Interviewer: Which surface does the binder cover? The target is a PadR family transcriptional regulator from Lactobacillaceae, and the binder is a 67-residue minibinder.

Target sequence: MKQSQLLKGVLEGCVLATVAKGEIYGYELIQALQQAGFNSVMGGTIYPLLAKLEKNGDLASRMRPSPEGPDRKYYHVTEQGRTSLAAFERQWQQLVVQVATVLHKGDDADE

Starting binder: QSIIEILNRLIGETEYLIFYYMDRLNELEEEEEEEEEDEEEERIRRILRELFSKWDQLFELLRALQQ

Designer: The binder's two helices cover a helical patch that includes target Tyr27, Met42 and Tyr47, and reach a loop and strand bearing target Glu68, Pro70, Arg72 and Lys73. Every structure and binding effect here is computed, not measured.

Interviewer: Take the starting binder as the reference, meaning the best design so far. Are the binder replacements p.Gly12Tyr, p.Glu13Ile, p.Asn26Tyr and p.Glu30Tyr likely to hurt the interaction?

Designer: Yes, the predicted loss is large. Binder Tyr12 reaches target Pro70, but binder Ile13 lets go of it, and binder Tyr26 rests against target Lys55 without the former hydrogen bond. Trading polar contacts for bulk may be the cost.

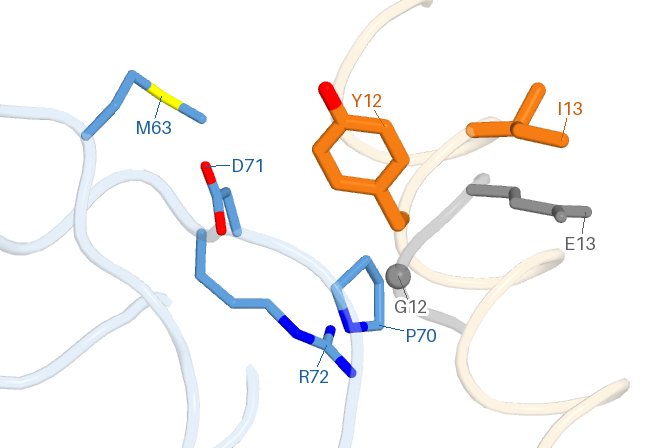
Replacements p.Gly12Tyr and p.Glu13Ile, with old side chains gray, new ones orange, and target residues including Pro70 and Arg72 blue. These views use one predicted model apiece and draw its polar contacts as dashes; the discussion ignores those that don't recur across predictions.

Interviewer: Is combining p.Gly12Ala, p.Ile18Val and p.Leu62Phe favourable for binding?

Designer: No, it is predicted to be strongly unfavourable. Binder Ala12 still grazes the target loop, while binder Val18 and Phe62 still meet target Tyr47 and Tyr27, respectively. Binder Asn8 leaves target Glu68, but that hardly explains so large a drop.

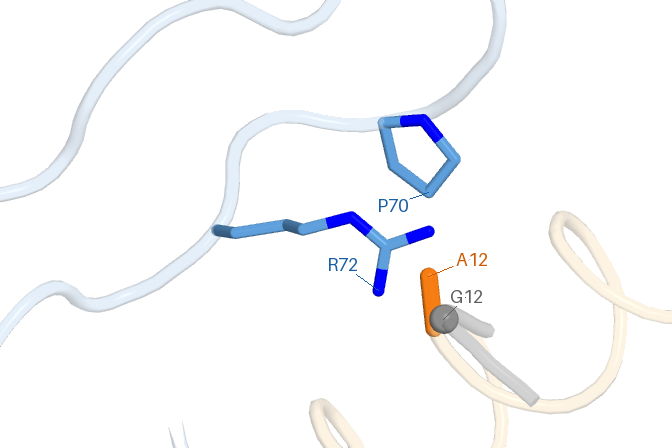
Replacement p.Gly12Ala beside target Pro70 and Arg72.

Interviewer: Is the variant with p.Ile18Thr, p.Phe19Met and p.Leu62His tighter or looser than the reference?

Designer: Much looser, as modelled. Binder His62 gains a hydrogen bond to target Tyr27, but binder Met19 misses target Tyr75, and binder Asn26 loses its bond to target Lys55. Target Tyr47 loses binder Phe52 and now meets a more polar residue in binder Thr18, so poorer burial of that ring may contribute.

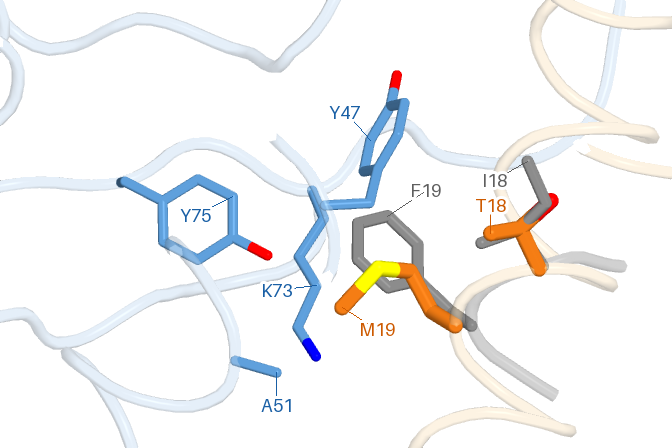
Replacements p.Phe19Met and p.Ile18Thr near target Tyr47, Lys73 and Tyr75.

Interviewer: Would p.Ile11Leu, p.Glu13Asp, p.Ile18Leu and p.Phe19Pro help or hurt?

Designer: They are expected to hurt badly. Both leucines preserve the old contacts, but the shorter binder Asp13 only brushes target Pro70. Binder Pro19 keeps target Lys73 while losing target Tyr47 and Tyr75. Proline also lacks a backbone amide hydrogen, so it may disturb the first helix.

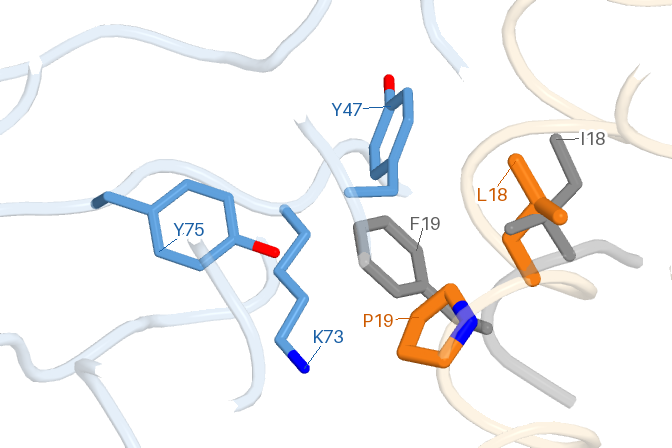
Replacements p.Phe19Pro and p.Ile18Leu near target Tyr47, Lys73 and Tyr75.

Interviewer: Claim: the variant with p.Glu15Val, p.Phe19Ala, p.Asp56Ser and p.Gln66Glu binds better than the reference. Agree or disagree?

Designer: Disagree; predicted binding is far worse. The variant cannot be placed reliably, so its contacts are unknown. In the reference, binder Glu15 hydrogen-bonds to target Tyr47 and binder Phe19 lies against that ring. Valine cannot make the bond and alanine covers little, which may explain the loss.

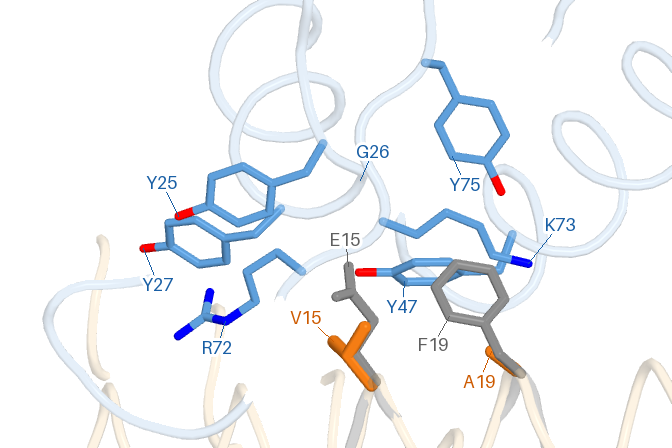
Replacements p.Glu15Val and p.Phe19Ala, overlaid on the reference pose, near target Tyr27, Tyr47 and Lys73.

Interviewer: Are p.Gly12Asp, p.Met22Leu, p.Phe52Tyr and p.Asp56Ser likely to hurt?

Designer: No, they are predicted to help, and all four pass into the new reference. Binder Asp12 forms a salt bridge with target Arg72, which glycine hardly reached, and binder Glu15 gains a hydrogen bond to the backbone of target Tyr27. Binder Tyr52 keeps its seat over target Gly43, Gly44, Tyr47 and Pro48.

Meanwhile, binder Leu22 loses target Pro48, binder Ser56 only skims target Met42, and binder Asn8 releases the target loop. The new charge pair plausibly outweighs these losses, though no replacement is tested alone.

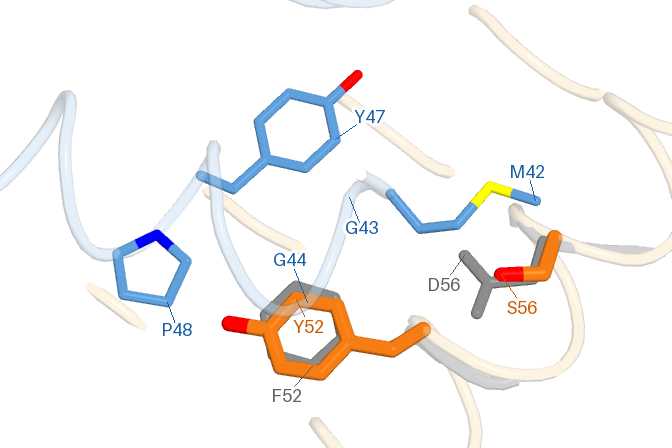
Replacements p.Phe52Tyr and p.Asp56Ser near target Met42, Gly43, Gly44 and Tyr47.

Interviewer: Is the set p.Gln1Lys, p.Arg9Lys, p.Glu13Leu and p.Tyr52Ser favourable?

Designer: No, it is computed to be unfavourable. Binder Lys9 gains a salt bridge to target Glu68, but binder Leu13 scarcely reaches target Pro70, and binder Ser52 merely grazes target Gly44. Glycines leave a shallow surface that a ring can cover, so losing the tyrosine is a likely cost.

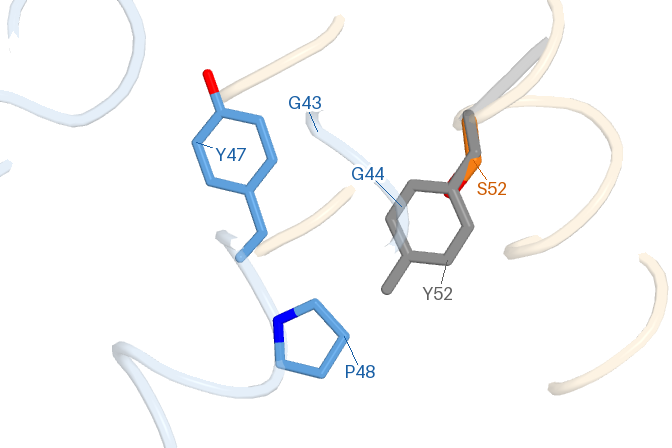
Replacement p.Tyr52Ser opposite target Gly43, Gly44, Tyr47 and Pro48.

Interviewer: With p.Asp12Tyr, p.Leu22Phe, p.Asp23Glu and p.Phe59Leu, is binding tighter or looser?

Designer: Far looser in the prediction, with no dependable placement. The variant removes the charge paired with target Arg72 and shrinks binder Phe59, which spanned target Tyr27, Ile30, Gln31, Gln34 and Met42. Either change could matter.

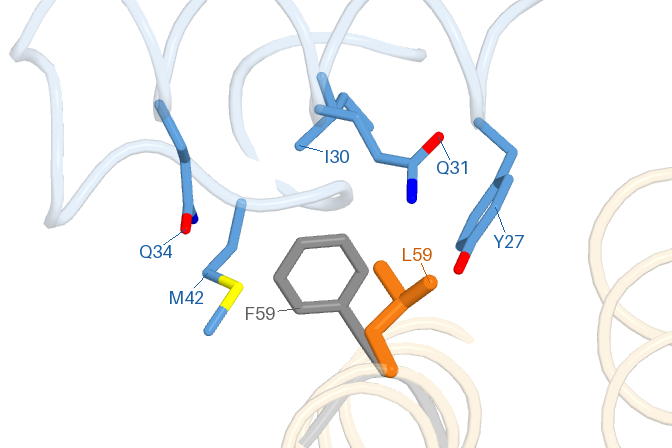
Replacement p.Phe59Leu, overlaid on the reference pose, near target Tyr27, Ile30 and Met42.

Interviewer: Would p.Gln1Glu, p.Arg9Lys, p.Glu15Val and p.Ser56Tyr help or hurt?

Designer: Hurt, by a wide predicted margin. Binder Val15 still touches target Tyr47, but the hydrogen bonds to that residue and to the backbone of target Tyr27 vanish. Binder Glu1 sits near the like-charged target Glu68, and binder Tyr56 meets target Met42 as binder Glu60 loses it. The missing bonds seem a likely contributor.

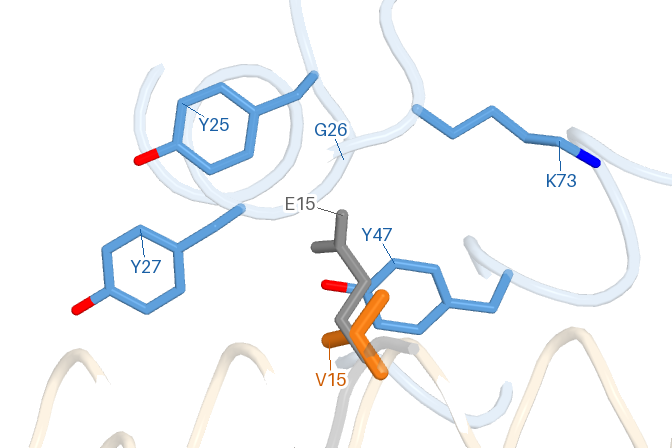
Replacement p.Glu15Val near target Tyr27 and Tyr47.

Interviewer: Claim: p.Ile18Val, p.Leu22Asn and p.Leu62Ala make a better binder. Agree or disagree?

Designer: Disagree; it is expected to bind far worse, and its position on the target is uncertain. In the reference, binder Ile18 and Leu22 cover target Tyr47, and binder Leu62 covers target Tyr27. Smaller or polar side chains probably shield these rings less well.

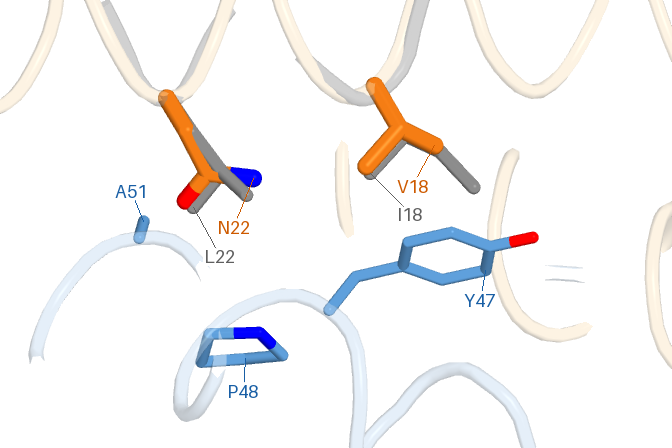
Replacements p.Leu22Asn and p.Ile18Val, overlaid on the reference pose, near target Tyr47, Pro48 and Ala51.

Interviewer: Are p.Ile11Thr, p.Glu13Met and p.Tyr16Gln likely to hurt?

Designer: Yes, modelled binding weakens. Binder Thr11 still meets target Tyr27, and binder Met13 and Gln16 still meet target Pro70. However, threonine and glutamine offer less nonpolar surface than their predecessors, and binder Glu15 loses its bond to the target backbone. Both effects may count.

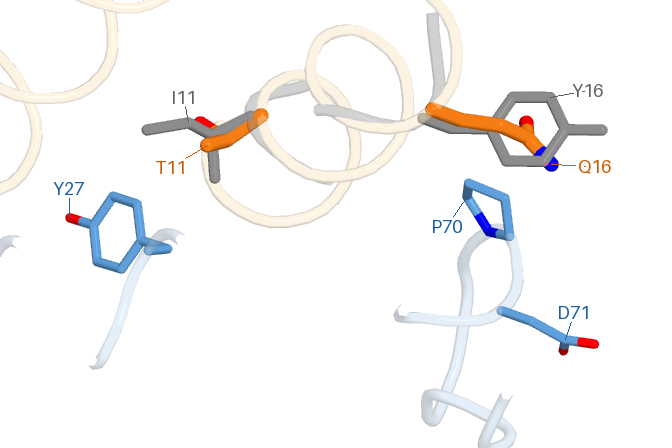
Replacements p.Tyr16Gln and p.Ile11Thr near target Tyr27, Pro70 and Asp71.

Interviewer: Are p.Arg9Phe, p.Glu15Leu and p.Phe19Ile together a favourable change?

Designer: No, the prediction is very unfavourable and gives no trustworthy pose. Leucine cannot supply the side-chain hydrogen bonds of binder Glu15, and phenylalanine removes a positive charge beside target Glu68. Those are plausible causes, but the replacements cannot be separated here.

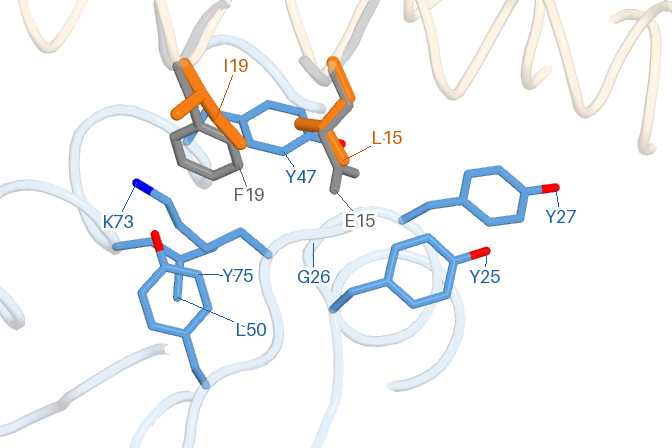
Replacements p.Phe19Ile and p.Glu15Leu, overlaid on the reference pose, near target Tyr27, Tyr47 and Lys73.

Interviewer: Is the variant with p.Asp12Tyr, p.Glu29Asp and p.Ser56Met tighter or looser?

Designer: It is computed to be much looser. Binder Tyr12 lies along target Pro70, Asp71 and Arg72 and bonds to the backbone there, but the salt bridge goes, and binder Arg9 and Glu13 lose their loop contacts. Binder Met56 meets target Met42, while position 29 stays clear. This loop seems to prefer a small acid to a bulky ring.

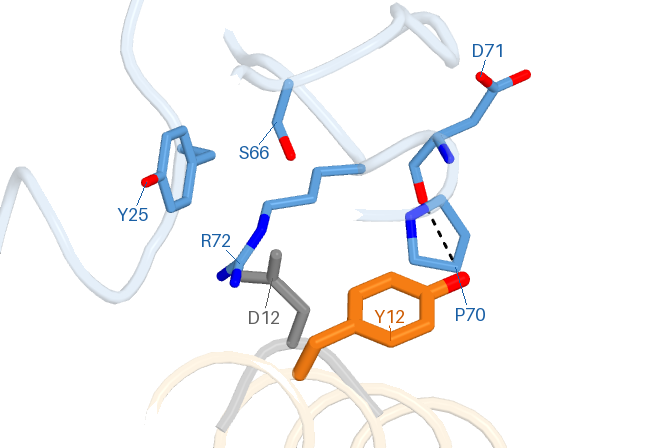
Replacement p.Asp12Tyr beside target Pro70, Asp71 and Arg72.

Interviewer: Would p.Gln1Glu, p.Ser56Val and p.Glu60Asp help or hurt?

Designer: They are predicted to hurt severely, leaving no reliable binding position. Binder Ser56 and Glu60 border target Met42 in the reference. Valine and aspartate are both mediocre helix formers and might unsettle that stretch, but the contacts give no clear explanation.

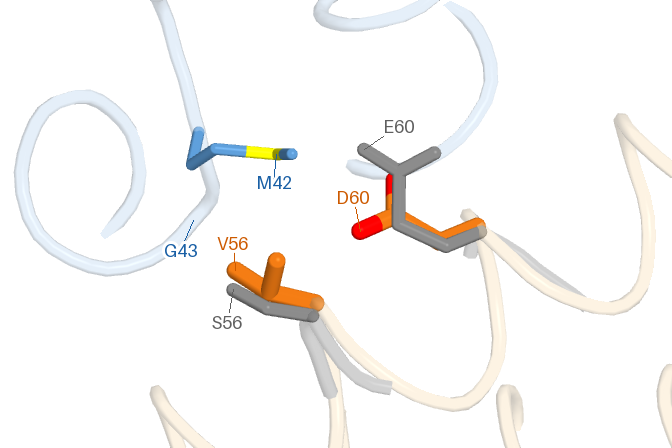
Replacements p.Glu60Asp and p.Ser56Val, overlaid on the reference pose, near target Met42 and Gly43.

Interviewer: Claim: p.Phe19Ile, p.Trp55Phe and p.Arg63Lys improve on the reference. Agree or disagree?

Designer: Agree; predicted binding is better, and this variant becomes the reference. Binder Phe55 covers the same target residues as tryptophan, including Tyr27, Ile30 and Tyr47, without the hydrogen bond to the last. Binder Ile19 retains only target Lys73, and binder Lys63 keeps the bond to target Gln34.

Binder Leu22 and Ser56 now settle against target Pro48 and Met42, respectively, although binder Asn26 and Glu60 lose contacts. Smaller side chains may let the helices seat better, but the contacts don't establish that.

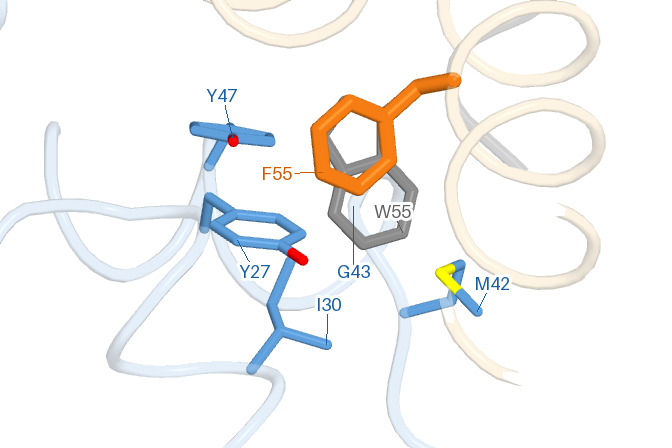
Replacement p.Trp55Phe among target Tyr27, Ile30, Met42 and Tyr47.

Interviewer: Are p.Arg9Glu, p.Tyr16Glu, p.Glu30Val and p.Glu60Gln likely to hurt?

Designer: Yes, the expected loss is large. Binder Glu9 and Glu16 lose hold of target Glu68 and Pro70, perhaps because that loop's own acids repel them. Binder Val30 gives up a salt bridge to target Lys55, while binder Gln60 still just skims target Met42.

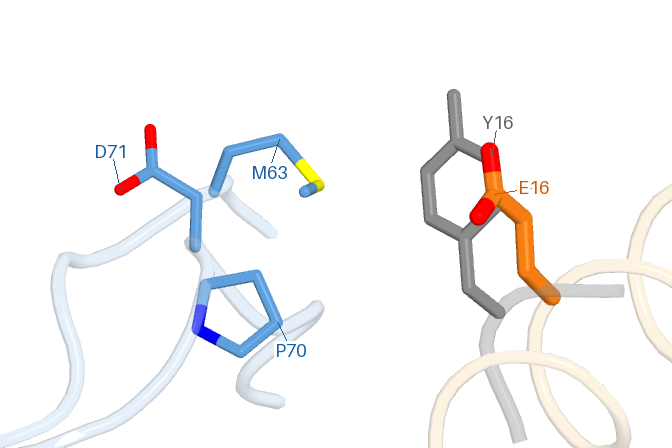
Replacement p.Tyr16Glu near target Met63, Pro70 and Asp71.

Interviewer: Is combining p.Gln1Glu, p.Ile19Asn, p.Asp23Ser and p.Glu33Gly favourable?

Designer: It is predicted to be about neutral, so the reference stands. Binder Asn19 keeps the contact with target Lys73, and binder positions 23 and 33 had little or no contact to lose. Binder Glu1 trades a hydrogen bond to target Glu68 for a like-charge approach, while target Lys55 switches from binder Glu30 to Asn26. With binder Tyr16 also reaching target Met63, gains and losses may cancel.

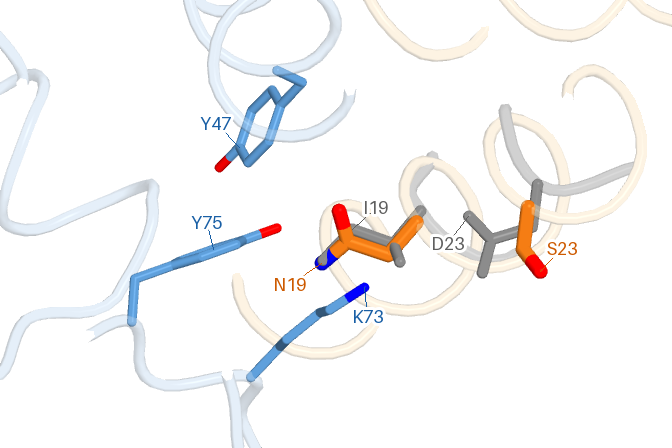
Replacements p.Ile19Asn and p.Asp23Ser near target Tyr47, Lys73 and Tyr75.

Interviewer: Which design comes out best overall?

Designer: The current reference, which has a confidently modelled interface and is predicted to bind better than the start. It carries p.Gly12Asp, p.Phe19Ile, p.Met22Leu, p.Phe52Tyr, p.Trp55Phe, p.Asp56Ser and p.Arg63Lys.

Final binder: QSIIEILNRLIDETEYLIIYYLDRLNELEEEEEEEEEDEEEERIRRILRELYSKFSQLFELLKALQQ

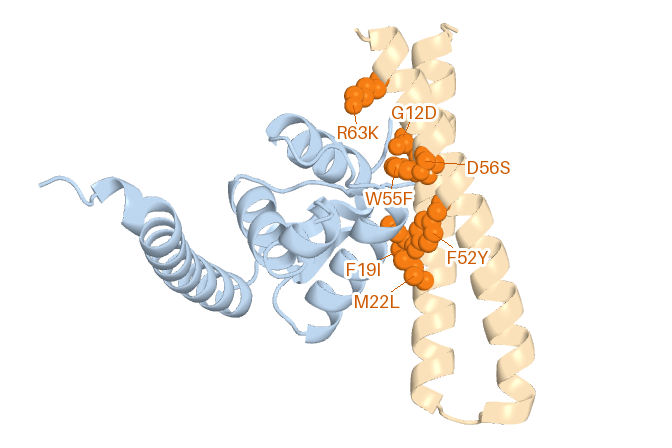
The final complex, with the target pale blue, the binder pale orange, and side chains that differ from the start as orange spheres.

Interviewer: What does this target want from a binder?

Designer: The replacements come in groups, so each preference is an inference. The predictions favor aromatic rings at binder positions 52, 55 and 59 over the target's helical patch, with phenylalanine sufficient at 55. Around them, they favor isoleucine or leucine at binder positions 11 and 62 against target Tyr27, and at 18 and 22 against target Tyr47.

For polar anchors, they favor binder Asp12 paired with target Arg72, and binder Glu15 bonded to target Tyr47 and the backbone of target Tyr27. Binder Tyr16 covers target Pro70, and a long donor at binder position 63 reaches target Gln34. Binder position 19 needs no ring, and serine suffices at 56.

They disfavor variants with a nonpolar residue at binder position 15, tyrosine at 12, proline at 19, loss of the ring at 52 or 59, or acids at 9 and 16 facing the target loop.